The nanobody covered a largely helical face of its target, a DUF2493 domain-containing protein from Bacteroidota, along with the neighbouring loops and the start of a strand. All structures and outcomes here came from modelling, and none was checked at the bench.

Target: MINKVIIAGGRDFNDYELLNKEASLFLSEIENGDAVQIVSGGAKGVDSMGERFAEENSLDVIVFPADWTKYGRAAGPKRNAQMAEYATHLLSFWDGKSRGTKSMISLAKKNKIEVKIVAI

Starting nanobody: QVQLVESGGGLVQAGGSLRLSCAASRSIEGYEIVGWYRQAPGKQRELVADIKRDGSTKYADSVKGRFTIARDNAKNTAYLQMNSLKPEDTAVYYCNAGLGVAGAKPLWGQGTQVTVSS

Predicted starting complex, target first:
Amino acid sequence: MINKVIIAGGRDFNDYELLNKEASLFLSEIENGDAVQIVSGGAKGVDSMGERFAEENSLDVIVFPADWTKYGRAAGPKRNAQMAEYATHLLSFWDGKSRGTKSMISLAKKNKIEVKIVAI
Amino acid sequence: QVQLVESGGGLVQAGGSLRLSCAASRSIEGYEIVGWYRQAPGKQRELVADIKRDGSTKYADSVKGRFTIARDNAKNTAYLQMNSLKPEDTAVYYCNAGLGVAGAKPLWGQGTQVTVSS
């Protein structure tokens, strides 16, 4: 089984130490011995640090970029919906305010994938 | 970048003791397995001891009863207490930490030399 883990949150987040701790703990709670793929939206902040976490541990990464040219303001939500349909898990870093992060969490719950929210 | 740094190696007479430390620059609490390996000149790297997140341990037969592994997640450090050292324990000792998921590669330290003289 491949566990497909979205690591998502705000573009302003810069606490890699917290991300490393929470990501490694989240993965330790998933079935041991199974493969893990990190799913990224390709944005700054949490997305890029999730990609860094994957690189440091030699984990596979798949990136779902938003096509702003084609979809404009709908690009982010459309990309997030694609990730929620693809993935099996969401690890979200959320300040309780970001609407983009709230939307990602809602999409993940709608798709019934496992969600963990790290309050920041 | 996450790094592991070994310390506590050195020269010691047979029968003596050393305590090795493995300090991580970031949290290792979520890393399923932390271990110590050693490699003597001309030999394959071999497991000395490992410890899982749940506290369970495994030791090589050659060190059972003499070596003790521990991990302190709060300090991001693992330890290897080595008692009743023998010349055969002479090696470079490496620590590692692994997530325990398939395809991930463990993080390795650069090693610390342990030399046991007769």

Numbering is sequential along each chain, with no antibody scheme. Each round made a substitution in the reference, meaning the best design so far, which at first was the starting nanobody.

## Round 1: E32→Y

Binder E32, in CDR1, only grazed target N32. With tyrosine there, predicted binding was much weaker, and the model could not place the nanobody reliably. Such a marginal original contact did not explain so large a loss.

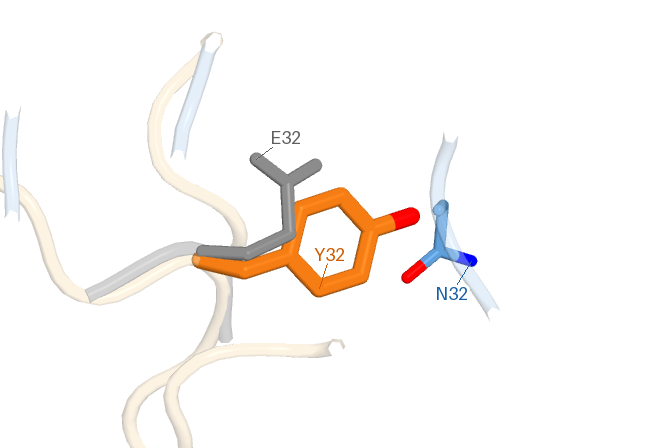
Binder E32→Y beside target N32, with the old side chain in gray, the new one in orange and target residues in blue. In every panel, a dashed line is a polar contact in that particular model; some don't hold up in repeat predictions, and the text doesn't count them.

## Round 2: V101→L

In CDR3, binder V101 rested against target V36. The leucine variant was a better predicted binder and became the reference. L101 kept that contact and also reached target L27, so the longer side chain probably buried more nonpolar surface.

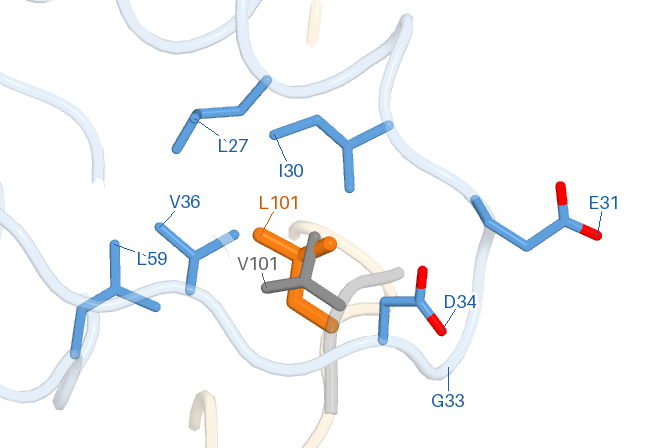
Binder V101→L among target L27, I30, E31, G33, D34, V36 and L59.

## Round 3: L99→F

Binder L99, also in CDR3, lay against target S24 and N57. Phenylalanine was predicted to destabilize the complex severely. No dependable binding mode emerged, perhaps because a broad, rigid ring could not fit where leucine had.

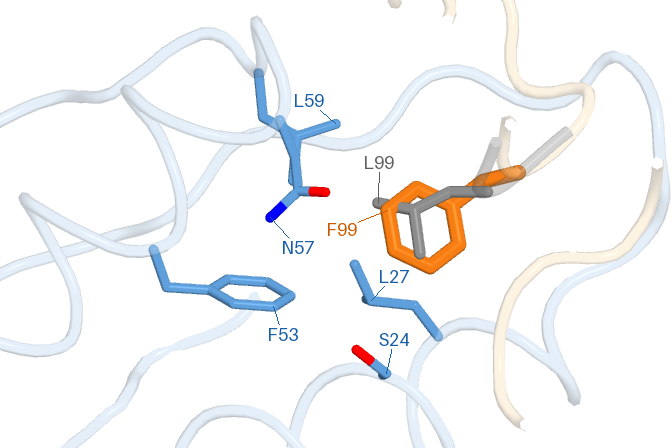
Binder L99→F with target S24, L27, F53, N57 and L59.

## Round 4: R53→H

From CDR2, binder R53 touched target S28 and hydrogen-bonded to it. Histidine greatly reduced predicted binding. H53 made no consistent contact with the target. Although histidine can form hydrogen bonds, it probably lacked the reach of arginine's long, flexible chain.

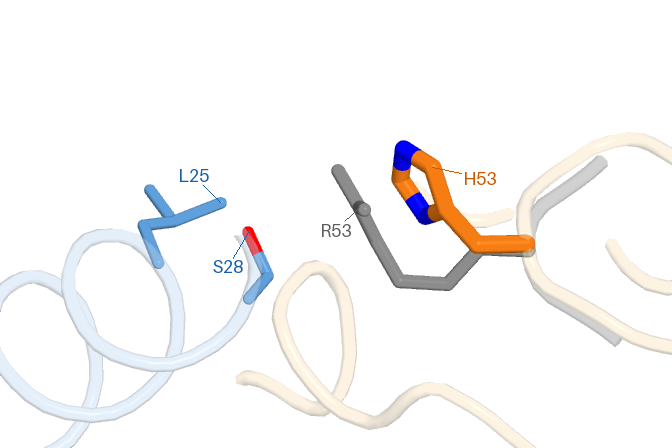
Binder R53→H near target L25 and S28.

## Round 5: E29→Y

Binder E29, in CDR1, leaned on target L25. Swapping in tyrosine gave a far poorer predicted binder, with no trustworthy placement on the target. An aromatic ring might seem a natural partner for leucine, but glutamate's slimmer shape or its charge may have mattered more.

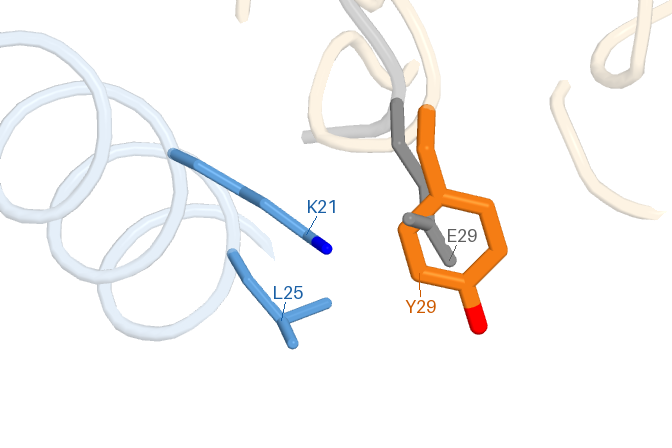
Binder E29→Y near target K21 and L25.

## Round 6: Y31→W

In the reference, CDR1 residue Y31 sat against target S24 and N57 and hydrogen-bonded to target N20 and N57. Tryptophan was predicted to be highly deleterious. The modelled orientation became uncertain, plausibly because the larger indole could not reproduce tyrosine's fit and hydroxyl-mediated bonding.

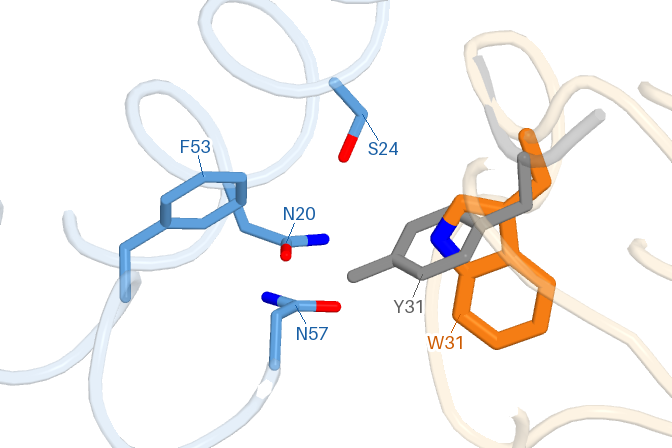
Binder Y31→W with target N20, S24, F53 and N57.

## Round 7: L99→N

Asparagine replaced the CDR3 leucine that contacted target S24 and N57. Predicted binding was far weaker, and the model settled on no convincing complex. Asparagine is close to leucine in shape but polar. Together with the phenylalanine result, this suggested a need for both nonpolar character and a suitable shape.

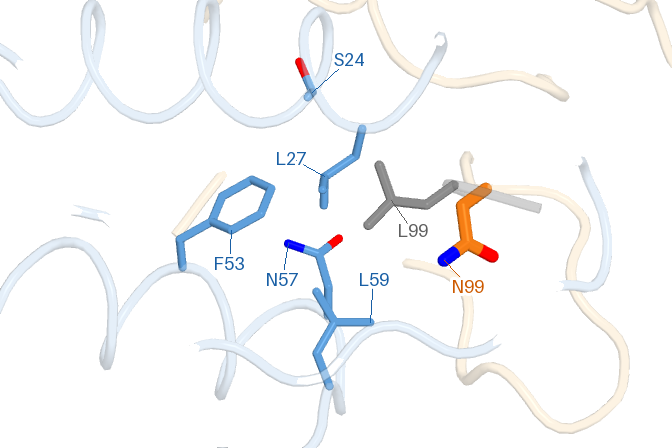
Binder L99→N, laid onto the earlier design's pose, with target S24, L27, F53, N57 and L59.

## Round 8: E32→F

In the reference carrying L101, binder E32 both touched and hydrogen-bonded to target N32. Phenylalanine was predicted to destabilize the complex considerably. F32 still met target N32, but without the hydrogen bond. As with tyrosine, an aromatic ring seemed a poor stand-in for the carboxylate.

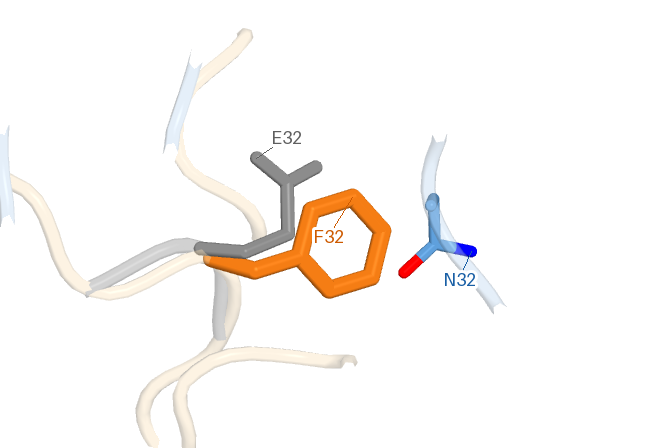
Binder E32→F beside target N32.

## Round 9: S27→P

Binder S27, in CDR1, contacted target K21 and made a backbone hydrogen bond to target N20. Proline sharply reduced predicted binding. The contact with K21 survived, but the hydrogen bond disappeared. Proline lacks an amide hydrogen and restricts the backbone, and either feature could have disturbed the loop's fit.

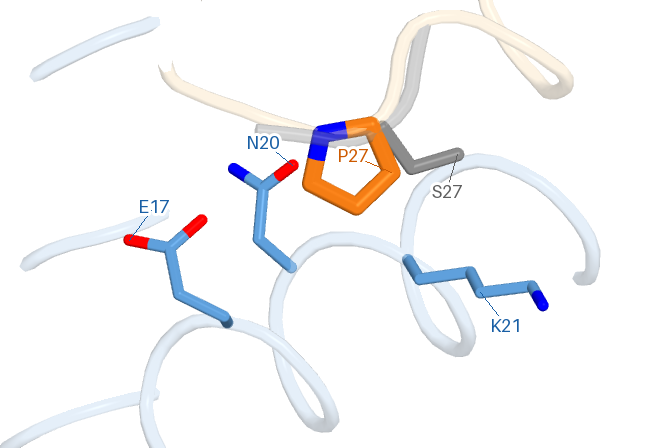
Binder S27→P with target E17, N20 and K21.

## Round 10: Y31→R

Arginine took the place of the CDR1 tyrosine that contacted target S24 and hydrogen-bonded to target N20 and N57. The result was a much poorer predicted binder, which could not be positioned with confidence. Since arginine and tryptophan both offer hydrogen-bond donors, the site probably depended on tyrosine's particular geometry.

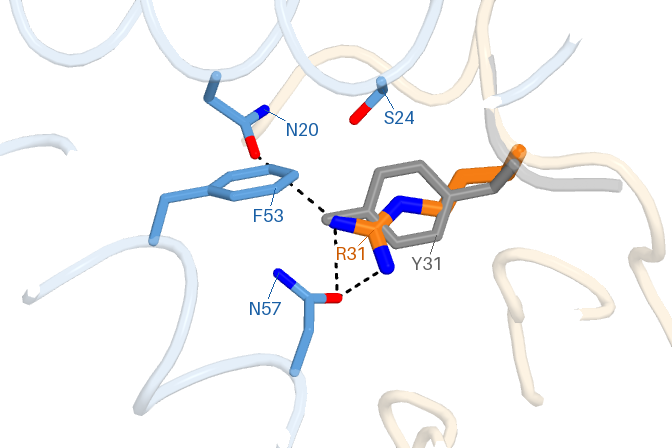
Binder Y31→R with target N20, S24, F53 and N57.

## Round 11: E32→A

This substitution trimmed away the CDR1 carboxylate that hydrogen-bonded to target N32. It was predicted to be strongly deleterious. A32 retained only a faint contact with that asparagine. Bulk alone therefore seemed unlikely to explain the aromatic results, because what all the replacements shared was the loss of glutamate's acidic group.

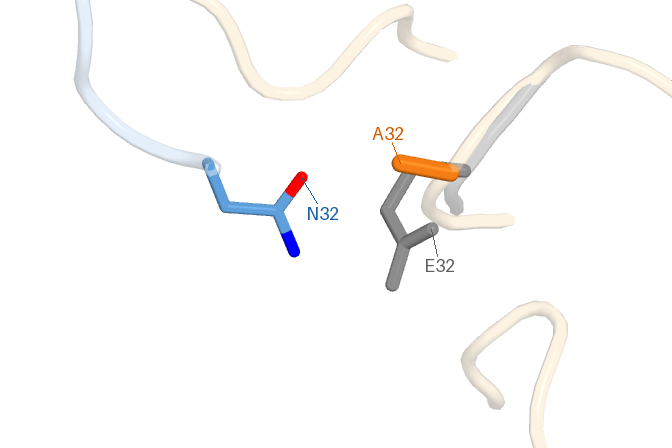
Binder E32→A beside target N32.

## Round 12: R53→W

Tryptophan was tried in place of the CDR2 arginine that hydrogen-bonded to target S28. Predicted binding was much weaker, and no reliable arrangement of the partners was found. Like histidine, tryptophan holds its donor in a rigid ring, which may have been unable to mimic arginine's flexible reach and positive charge.

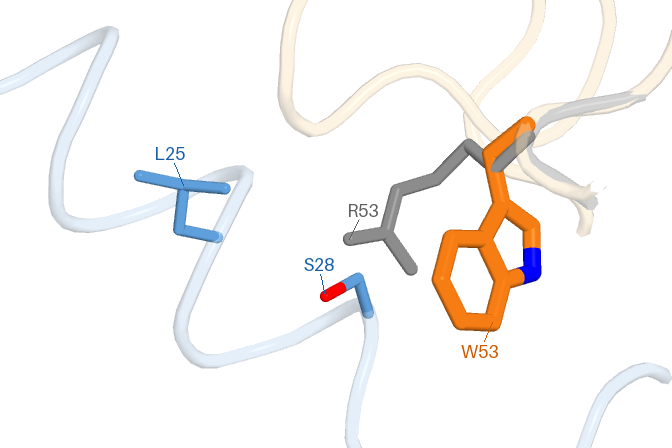
Binder R53→W, laid onto the earlier design's pose, near target L25 and S28.

## Round 13: G30→V

Binder G30, in CDR1, lightly brushed target S24, L25 and S28. Valine was predicted to destabilize the complex greatly, and the nanobody's placement became unclear. There may have been no room for a branched side chain so close to the helix, or the loop may have needed glycine's backbone freedom.

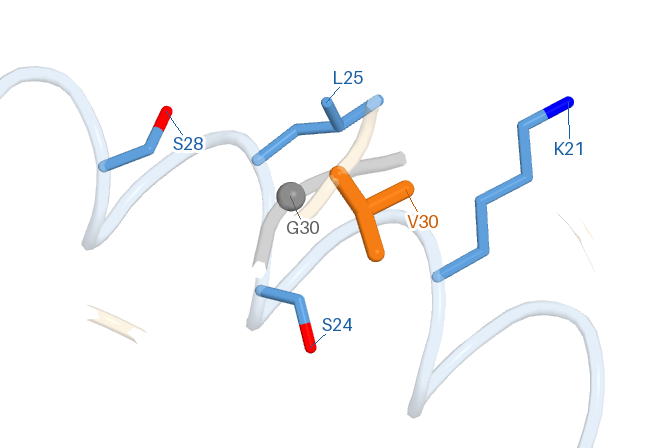
Binder G30→V facing target K21, S24, L25 and S28.

## Round 14: E29→D

The CDR1 glutamate lying against target L25 was shortened by a methylene. Predicted binding was reduced, though less than with tyrosine. D29 still touched L25, so the contacts gave no clear explanation. With the charge preserved, glutamate's extra length may simply have fitted the leucine better.

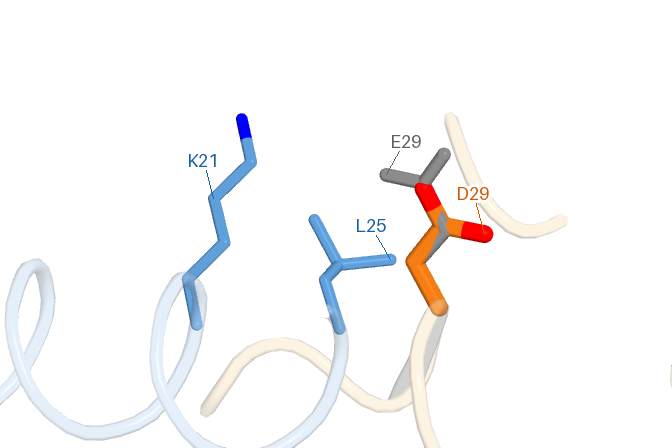
Binder E29→D near target K21 and L25.

## Round 15: R26→L

Binder R26, in CDR1, contacted target Y16, E17 and N20. It formed a salt bridge with target E56 but also lay near the like charge of target R52. With leucine, predicted binding was stronger, and this variant became the reference.

Of those contacts, L26 kept only target N20. Elsewhere, binder L99 gained contact with target F53, while binder Y31 no longer rested against target N57. Relief of charge repulsion, perhaps helped by this small rearrangement, may have outweighed the lost salt bridge.

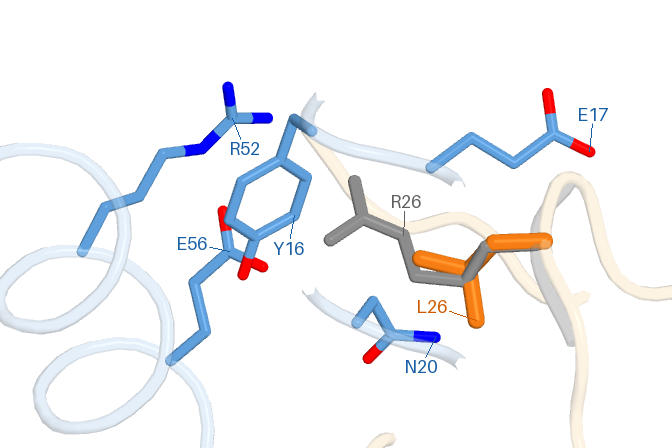
Binder R26→L with target Y16, E17, N20, R52 and E56.

## Round 16: S27→F

Binder S27 still touched target K21 and bonded through its backbone to target N20. Phenylalanine made a far poorer predicted binder. F27 kept both interactions and added target L25, while binder V2 gained target Y16 and binder L26 lost target N20. These contacts did not readily explain the size of the loss. The ring may have shifted CDR1, which, like the proline result, would suggest a loop sensitive to its conformation.

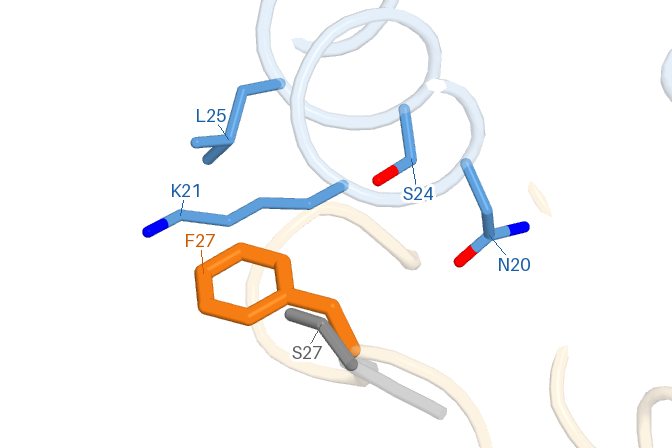
Binder S27→F with target N20, K21, S24 and L25.

## Round 17: L99→I

By now, CDR3 residue L99 nestled against target S24, F53, N57 and L59. Its isomer isoleucine was predicted to be deleterious, though less so than phenylalanine or asparagine had been. I99 kept the polar neighbours S24 and N57 but lost the hydrophobic F53 and L59. Branching nearer the backbone probably left it unable to fill the same space.

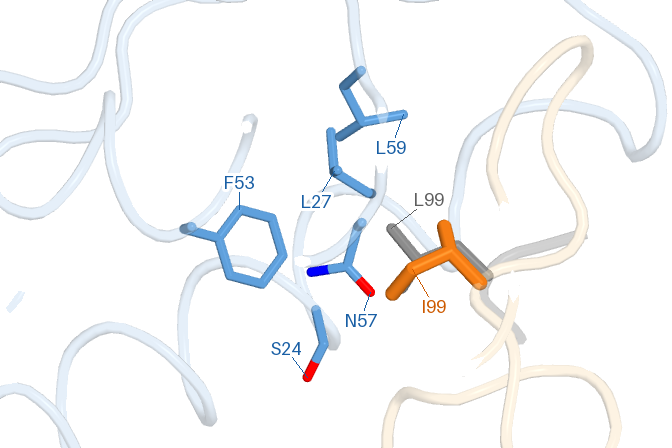
Binder L99→I with target S24, L27, F53, N57 and L59.

## What the predictions favored

The best design was the reference from round 15, carrying V101→L and R26→L. It was a far better predicted binder than the starting nanobody, and its interface was modelled with confidence.

Final nanobody: QVQLVESGGGLVQAGGSLRLSCAASLSIEGYEIVGWYRQAPGKQRELVADIKRDGSTKYADSVKGRFTIARDNAKNTAYLQMNSLKPEDTAVYYCNAGLGLAGAKPLWGQGTQVTVSS

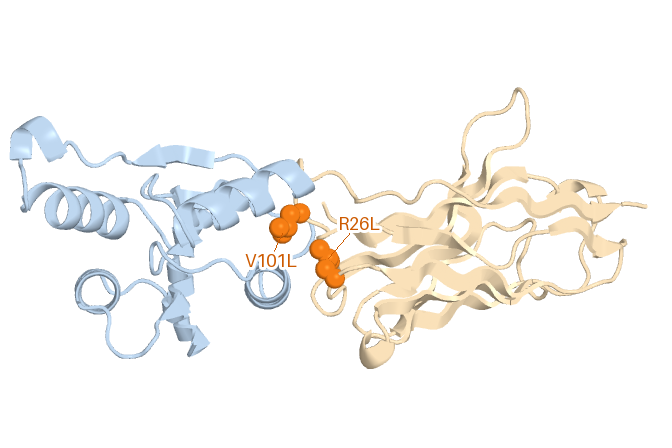
The whole final complex, with the target in pale blue, the binder in pale orange and the side chains that differ from the start as orange spheres.

In CDR3, the predictions favored leucine at binder position 99, against target S24, F53, N57 and L59, and at position 101, against target L27, I30 and V36. Binder G100, A102 and K105 made backbone-to-backbone hydrogen bonds with target G33, D34 and N57, respectively, although those positions were never varied.

Along the helical face, the preferred binder residues were a small serine at 27 with its backbone bond to target N20, glutamate at 29 against target L25, glycine at 30, and tyrosine at 31 meeting target N20 and S24. Hydrogen bonds from binder E32 to target N32 and from binder R53 to target S28 also appeared worth keeping. At binder position 26, near target R52, uncharged leucine was favored over arginine.

The predictions argued against new aromatic rings at binder positions 27, 29, 32, 53 and 99, proline at 27, valine at 30, tryptophan or arginine at 31, alanine at 32 and asparagine at 99. Even the conservative E29→D and L99→I reduced predicted binding, so this surface appeared to want closely matched side-chain length and shape more than added bulk.